The target is the plasmid mobilization relaxosome protein MobC from Arcobacteraceae.

Target sequence: MKKEELFKFRISKELKDLLESKSQYVNMSASEFLRQFISSSNINVKINNKKDLKELIWNINKIGVNINQLAHSLNYSIQMEKLDSYNYKNLINKLIIIENQLDSILEKEF

Starting binder sequence: NKEIKKAIPELLELAKKIKKLLSELLKELKEAEEEDEDPDDESEIEEKLLRIFEKYLKKIEKVRPEIKETKSEAQDLEKKVEKLEKQ

This is the structural model for those sequences.
């Protein structure tokens, strides 16, 4: 098996009693319970909040760029008083892309 | 940091506002196309679509500065968090 290292630390009596109770419930030694708990656990709450904020900012920036392009396209068509089929189809596709980006953001659990 | 938890709902509310606005625009455009009973009069449907464009451009222009302000505030918070992590 892999190398074994000795690690020692102190815990409160309350935490020790809880550890023993939990390990006894599943018929494990306290050491084995901790080994399985550590190897299976994932603690990322604070890091996830920061990652979520960065991702959301990045997505909002992309949406802002697309909104600027949409406003330009609308204004151009209004100023020219002309709406050809190609430009209209591109505008509709742009709306759908932005709506899909927004749906992706809003469906995520933060 | 609790400041991050406050900023996320503000960004999500902005996203909901934008989605509602664009979904309404798309719906009105599709409804206008479906009501076109005279394909020989393309200038009438074109004028109707351009009026819809004008209506929604005004609404979109009100949202654009809100997007810039909200993004700037969130970016400032992100920089503040990075500074604290280096300490």
């Amino acid at each position: 098996m892999k190398k074994e290292e000795l690690f020692k630390f102190r815990i409160s009596k309350e935490l020790k009693d809880l550890l023993e109770s939990k390990s006894q419930y599943v018929n494990m030694s306290a050491s084995e319970f901790l080994r399985q708990f550590i190897s299976s656990s994932n603690i990322n709450v604070k890091i996830n909040n920061k990652k979520d904020l960065k991702e959301l900012i990045w997505n909002i920036n992309k949406i802002g760029v697309n909104i600027n392009q949409l406003a330009h396209s609308l204004n151009y068509s209004i100023q020219m008083e002309k709406l050809d089929s190609y430009n209209y189809k591109n505008l509709i596709n742009k709306l759908i892309i932005i709506e899909n980006q927004l749906d992706s953001i809003l469906e995520k659990e933060f | 940091n609790k400041e991050i938890k406050k900023a996320i709902p503000e960004l999500l509310e902005l996203a909901k506002k934008i989605k509602k606005l664009l979904s309404e625009l798309l719906k009105e455009l599709k409804e206008a196309e479906e009501e076109d009973e005279d394909p020989d009069d393309e200038s009438e449907i074109e004028e109707k679509l351009l009026r819809i464009f004008e209506k929604y451009l005004k609404k979109i222009e009100k949202v654009r500065p809100e997007i810039k302000e909200t993004k700037s505030e969130a970016q400032d918070l992100e920089k503040k968090v990075e500074k604290l992590e280096k300490q």

All structures and outcomes described here are computed, and none has been tested in the laboratory.

## Candidate 1: K19R and E54L

The starting binder, the first template, receives K19R and E54L. Its K19, in helix 1, forms salt bridges with target E99 and D103 and lies against L102 and L106, while E54, in helix 2, only grazes target I78. The candidate is predicted to bind far more weakly, and the template is kept. No reliable bound structure emerges. Arginine preserves a charge and leucine removes one, but this pairing cannot show which mutation is responsible.

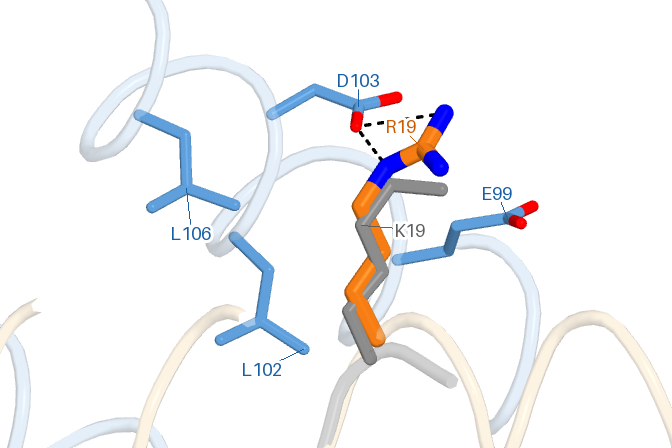
K19R near target E99, L102, D103 and L106, with the old side chain gray, the new one orange and target residues blue. Only one of the repeated predictions is pictured each time, with dashes for its possible hydrogen bonds; some don't hold up in repeat predictions, and the text doesn't count them.

## Candidate 2: A74T

A74T adds a small branched side chain in helix 2, where alanine touches target I57. Predicted affinity is essentially unchanged, so the mutation is not adopted. Threonine keeps the I57 contact. Elsewhere, binder V81 reaches target K50, and binder R64 rests less closely against target N68. The site appears to have room for a slightly larger residue without rewarding it.

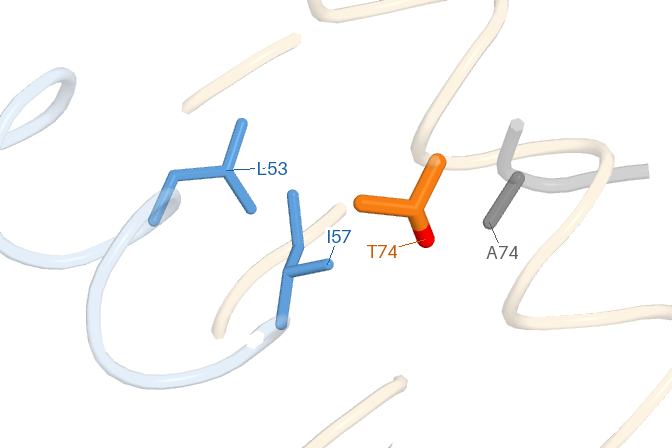
A74T with target L53 and I57.

## Candidate 3: L50Q

L50Q places a polar amide in helix 2, where leucine rests against target S77 and E81. The mutation is computed to be strongly unfavorable and is discarded. The binder can no longer be placed on the target with confidence. Although its partners are polar, leucine may be needed to cover the edge of the neighboring hydrophobic patch.

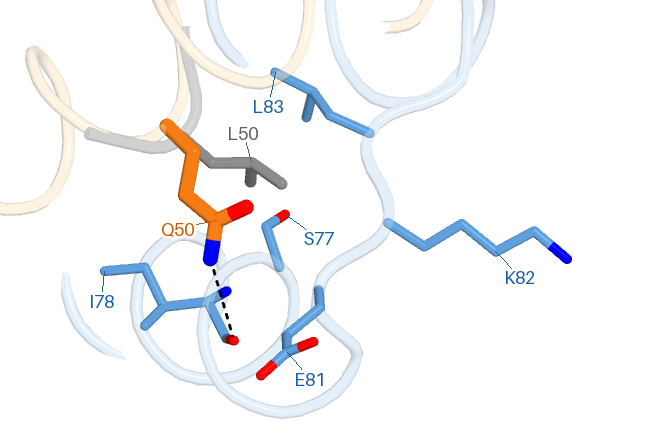
L50Q with target S77, I78, E81, K82 and L83.

## Candidate 4: L12E and L29Y

L12E and L29Y both alter helix 1. Binder L12 contacts target L56 and F110, and L29 lies against target Y88. Predicted affinity decreases sharply, and the template stands. The complex is too uncertain for new contacts to be read. A charge among nonpolar groups is usually costly, and tyrosine could crowd Y88, so either mutation or both may contribute.

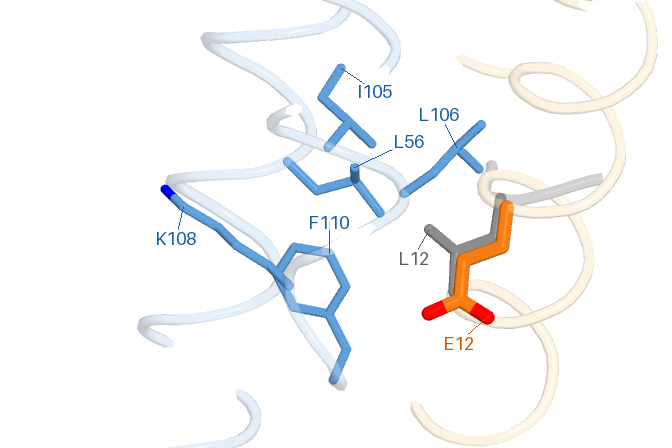
L12E with target L56, I105, L106, K108 and F110.

## Candidate 5: F53W

F53W enlarges an aromatic residue of helix 2 that sits among target L74, S77, I78, L83, Y88 and L91. This candidate is predicted to bind much more weakly and is set aside. It yields no dependable binding arrangement. Phenylalanine probably fits this largely hydrophobic pocket closely, leaving little room for the wider indole ring.

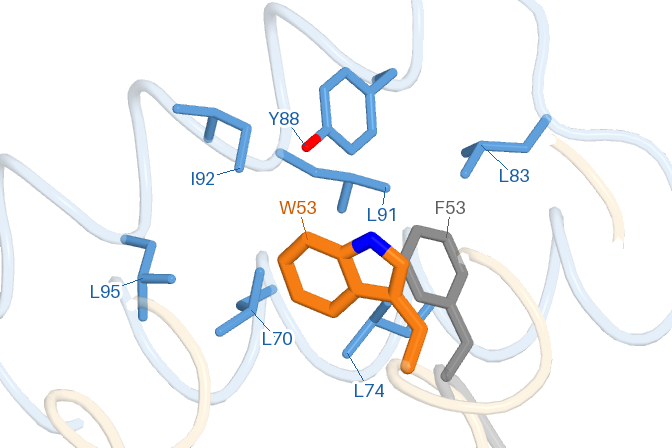
F53W with target L70, L74, L83, Y88, L91, I92 and L95.

## Candidate 6: R64F

R64F replaces a helix 2 arginine that hydrogen-bonds to target N68 and lies along I67 and A71. The change is computed to be unfavorable, and arginine is retained. Phenylalanine touches only target I67. Binder L11, L50 and F53 gain nonpolar contacts, but others are lost, as is the salt bridge from binder K19 to target E99. The ring cannot replace the hydrogen bond, which may help hold the binder in register.

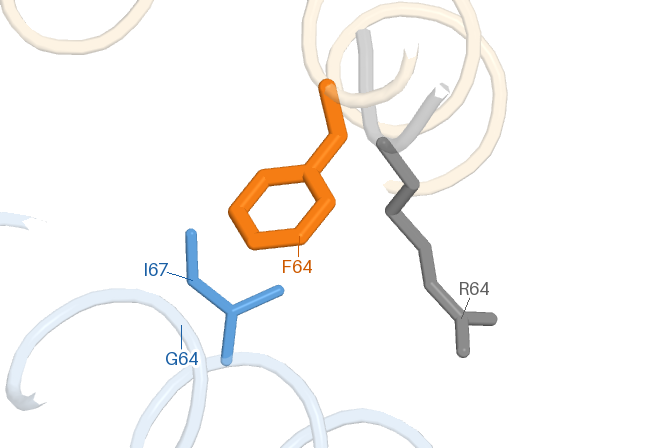
R64F with target G64 and I67, with the old binder superposed on the new pose.

## Candidate 7: I8M and K19Y

I8M and K19Y change two positions in helix 1. Binder I8 touches target L53 and F110, and K19 pairs with the acidic E99 and D103. Predicted affinity decreases, so neither is carried forward. Methionine extends its reach to target D52 and L56, while tyrosine covers the same residues as lysine without the salt bridges. Binder L22 and L26 also lose hydrophobic contacts. The missing positive charge is a plausible cause, although its effect cannot be separated from that of I8M.

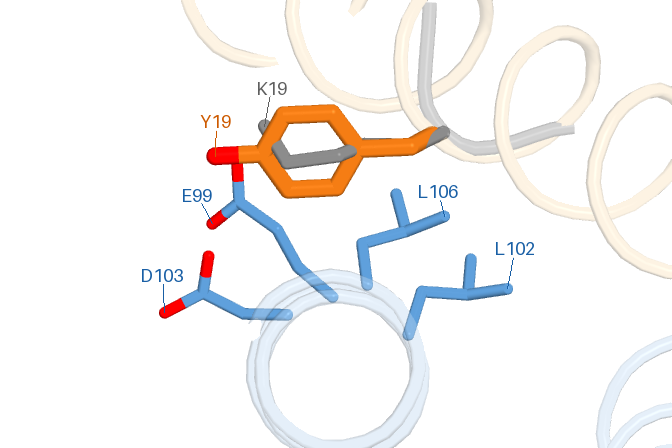
K19Y with target E99, L102, D103 and L106.

## Candidate 8: L29G

L29G removes the helix 1 side chain that leans on target Y88. The binder is predicted to bind far more weakly, and the template is unchanged. No trustworthy complex is obtained. Glycine offers the aromatic ring little surface and tends to destabilize helices, so both packing and fold may suffer. Together with candidate 4, this suggests that leucine suits the position well.

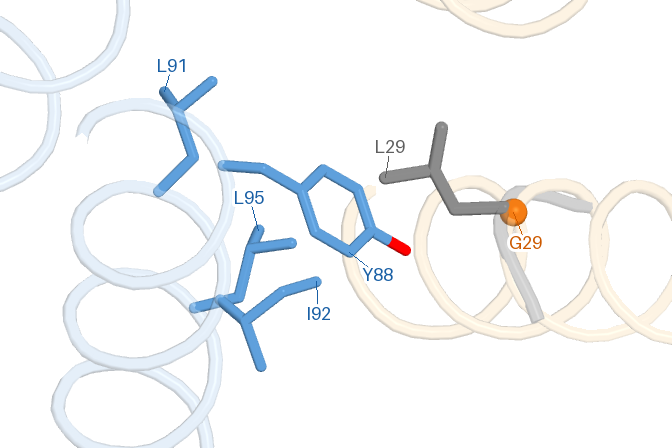
L29G with target Y88, L91, I92 and L95.

## Candidate 9: E54D

E54D shortens the acidic helix 2 residue that skims target I78. The mutation is computed to be favorable, and this candidate becomes the template. Aspartate makes the same marginal contact, so the interface offers no explanation for the gain. The negative charge is preserved here, whereas E54L in candidate 1 removed it.

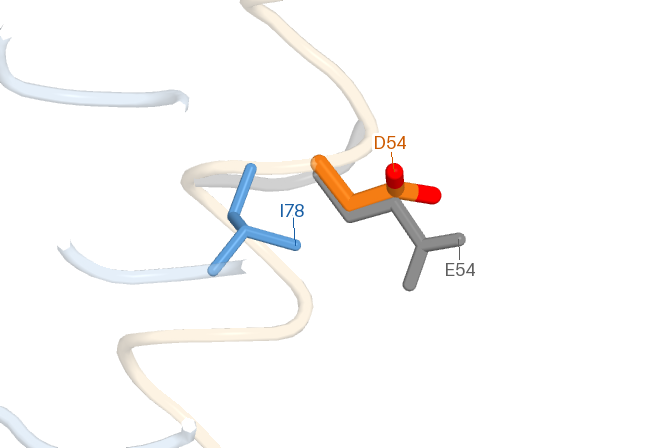
E54D with target I78.

## Candidate 10: E46Q and Q75E

E46Q and Q75E remove a negative charge from one part of helix 2 and add one to another. Binder E46 touches target K82 and L83 and hydrogen-bonds to the L83 backbone, while Q75 contacts target I57. Predicted affinity increases, and both mutations enter the template. Q46 keeps the backbone hydrogen bond with less surrounding contact, E75 stays against I57, and binder L26 loses a contact with target L95. A neutral amide may be easier to desolvate beside the backbone, but the contacts do not account for the improvement, and neither mutation can be credited alone.

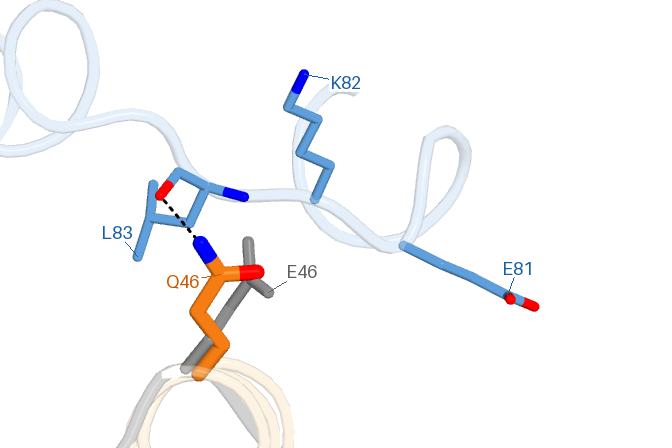
E46Q with target E81, K82 and L83.

## Candidate 11: N1E

N1E adds a negative charge at the binder's amino terminus, a loop position with no persistent target contact. The candidate is predicted to bind much more weakly and is not retained. Glutamate likewise finds no stable partner. Binder L26 regains target L95, while I18 loses target I67 and R64 lies less closely against target N68. These small, distant shifts leave the size of the effect unexplained.

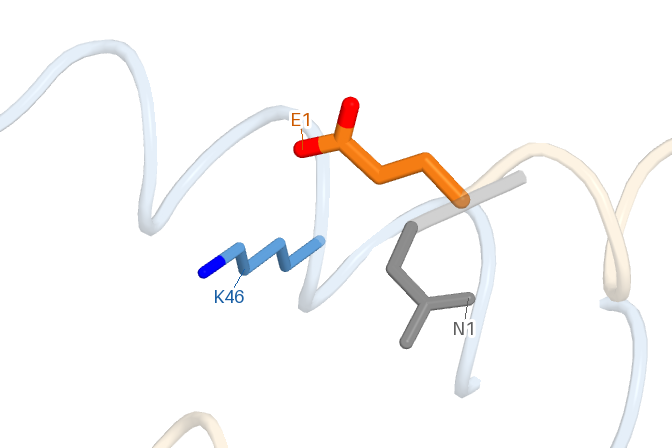
N1E with target K46.

## Candidate 12: K19R and E78I

K19R is now combined with E78I. In the current template, binder K19 forms a salt bridge with target D103 and touches L102 and L106, while E78, in helix 2, lies against target K54 and I57. The pair is predicted to bind more tightly and defines the new template.

R19 bridges to both E99 and D103, though it leaves L106, and I78 settles against target L53 and K54. Binder A7 gains target L53, binder E82 forms a salt bridge with target K54, and binder S23 now hydrogen-bonds to E99 through a backbone atom. The broad guanidinium group plausibly suits the adjacent acids, and isoleucine suits the nonpolar L53, but their contributions are not separated. The result also points to E54L as the likelier problem in candidate 1, although the templates differ.

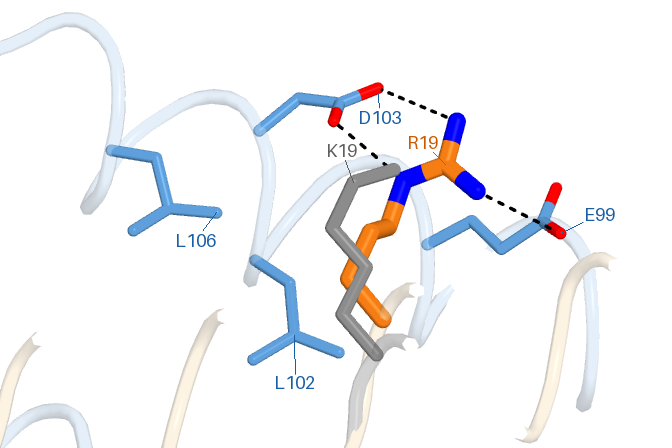
K19R with target E99, L102, D103 and L106.

## Candidate 13: I4V and L57V

I4V and L57V trim a hydrophobic side chain in each helix. Binder I4 touches target N49, K50 and L53, and L57 touches target A71, L74, N75 and I78. The computed effect is about neutral, and the template is kept. V4 loses K50, and V57 retains only I78. New contacts may compensate: binder L50 reaches target L83, I60 reaches A71, and E61 hydrogen-bonds to N75.

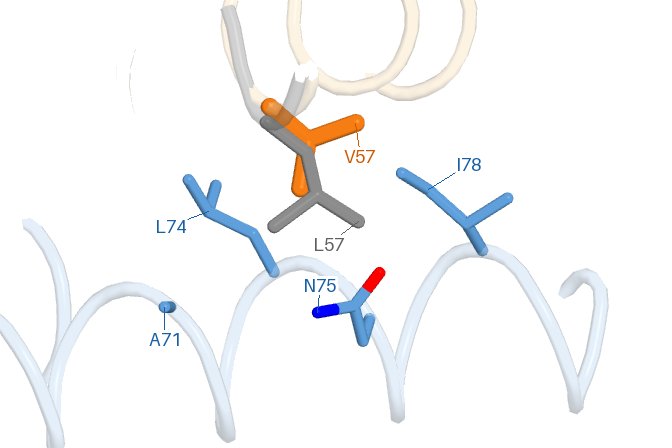
L57V with target A71, L74, N75 and I78.

## Candidate 14: E61Q and I67M

E61Q and I67M both lie in helix 2. Binder E61 brushes target A71, and binder I67 sits against target G64 and I67. Predicted affinity decreases steeply, and both are dropped. Q61 has no lasting contact, while M67 keeps target I67 but shifts from G64 to I63. Compact isoleucine may fit the surface over the glycine better than flexible methionine, but this modest shift hardly explains so large a loss, and E61Q may share in it.

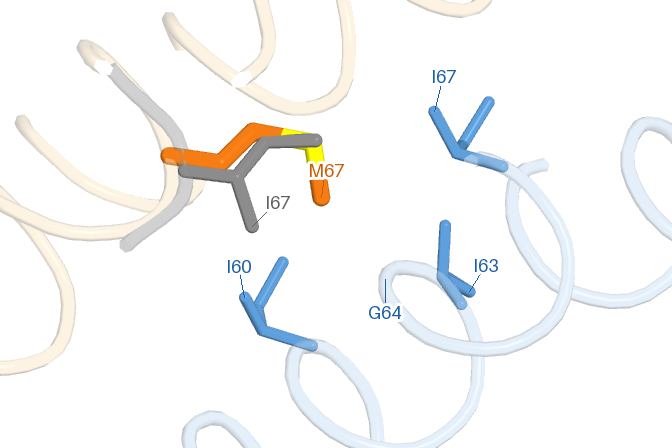
Binder I67M with target I60, I63, G64 and I67.

## Candidate 15: F53M and R64F

F53M is paired with R64F in helix 2. Binder F53 fills the pocket around target L74, L83 and Y88, and R64 hydrogen-bonds to target N68 and touches A71. The combination is computed to be unfavorable, leaving the template in place. Methionine keeps target L74, Y88 and L91 but loses S77, I78 and L83, and F64 again touches only I67. As in candidate 6, binder A15 and L22 lose target L106 and I67, respectively. Methionine appears to underfill the pocket, but R64F was unfavorable alone, so the cost of F53M is uncertain.

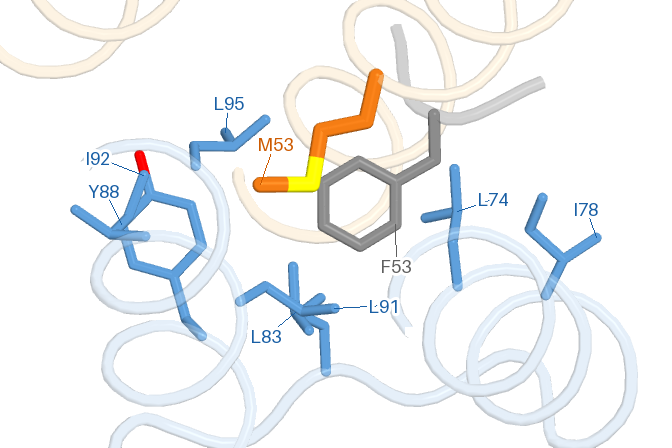
F53M with target L74, I78, L83, Y88, L91, I92 and L95.

## Candidate 16: I8F and E33V

I8F and E33V affect opposite ends of helix 1. Binder I8 contacts target N49, L53 and F110, while E33 rests on target Y88 and hydrogen-bonds to it. The candidate is predicted to bind far more weakly and is not adopted. Its position on the target remains unresolved. Phenylalanine may be too bulky for the site, and valine cannot make the hydrogen bond, but neither effect is isolated.

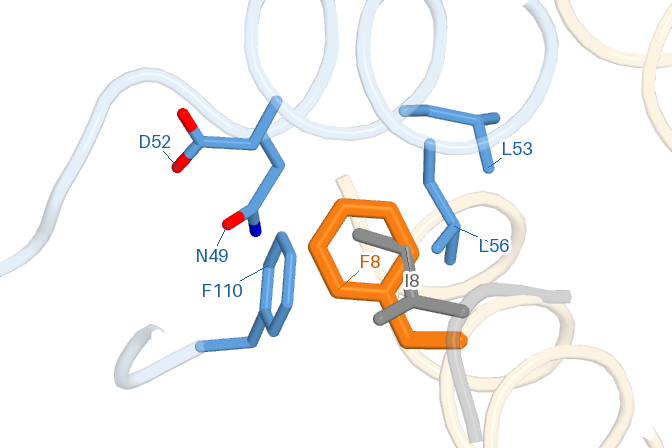
I8F with target N49, D52, L53, L56 and F110.

## Final design and target preferences

The best design is candidate 12, which carries K19R, E46Q, E54D, Q75E and E78I. It is predicted to bind far more tightly than the starting binder, with a confidently modelled interface.

Final binder sequence: NKEIKKAIPELLELAKKIRKLLSELLKELKEAEEEDEDPDDESEIQEKLLRIFDKYLKKIEKVRPEIKETKSEAEDLIKKVEKLEKQ

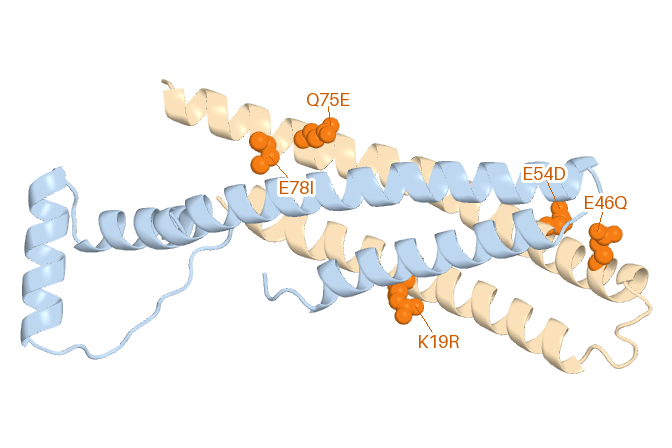
The final complex, with the target pale blue, the binder pale orange and side chains that differ from the start as orange spheres.

The predictions favor two helices that cover MobC's long hydrophobic surface with closely fitting side chains. Single mutations give the clearest support to phenylalanine at binder position 53, in the pocket around target L74, L83 and Y88, and to leucines at 29 and 50 nearby. Binder I8, L12, L22, I67 and I78 extend the nonpolar contact, although their individual contributions are not established.

Polar partners complete the predicted interface. The favored design has a positive residue at binder position 19 facing target E99 and D103, arginine at 64 bonding to N68, and hydrogen-bonding side chains at 33 and 46 for Y88 and the L83 backbone. Aspartate is preferred to glutamate at 54, while threonine at 74 and the paired valines at 4 and 57 are tolerated without benefit.

The predictions argue against tryptophan at 53, glycine at 29, glutamine at 50, phenylalanine at 64 and, for reasons the contacts do not reveal, glutamate at 1. With less certainty, they also disfavor a charge at 12, an aromatic ring at 8 and the loss of charge at 19 or 54.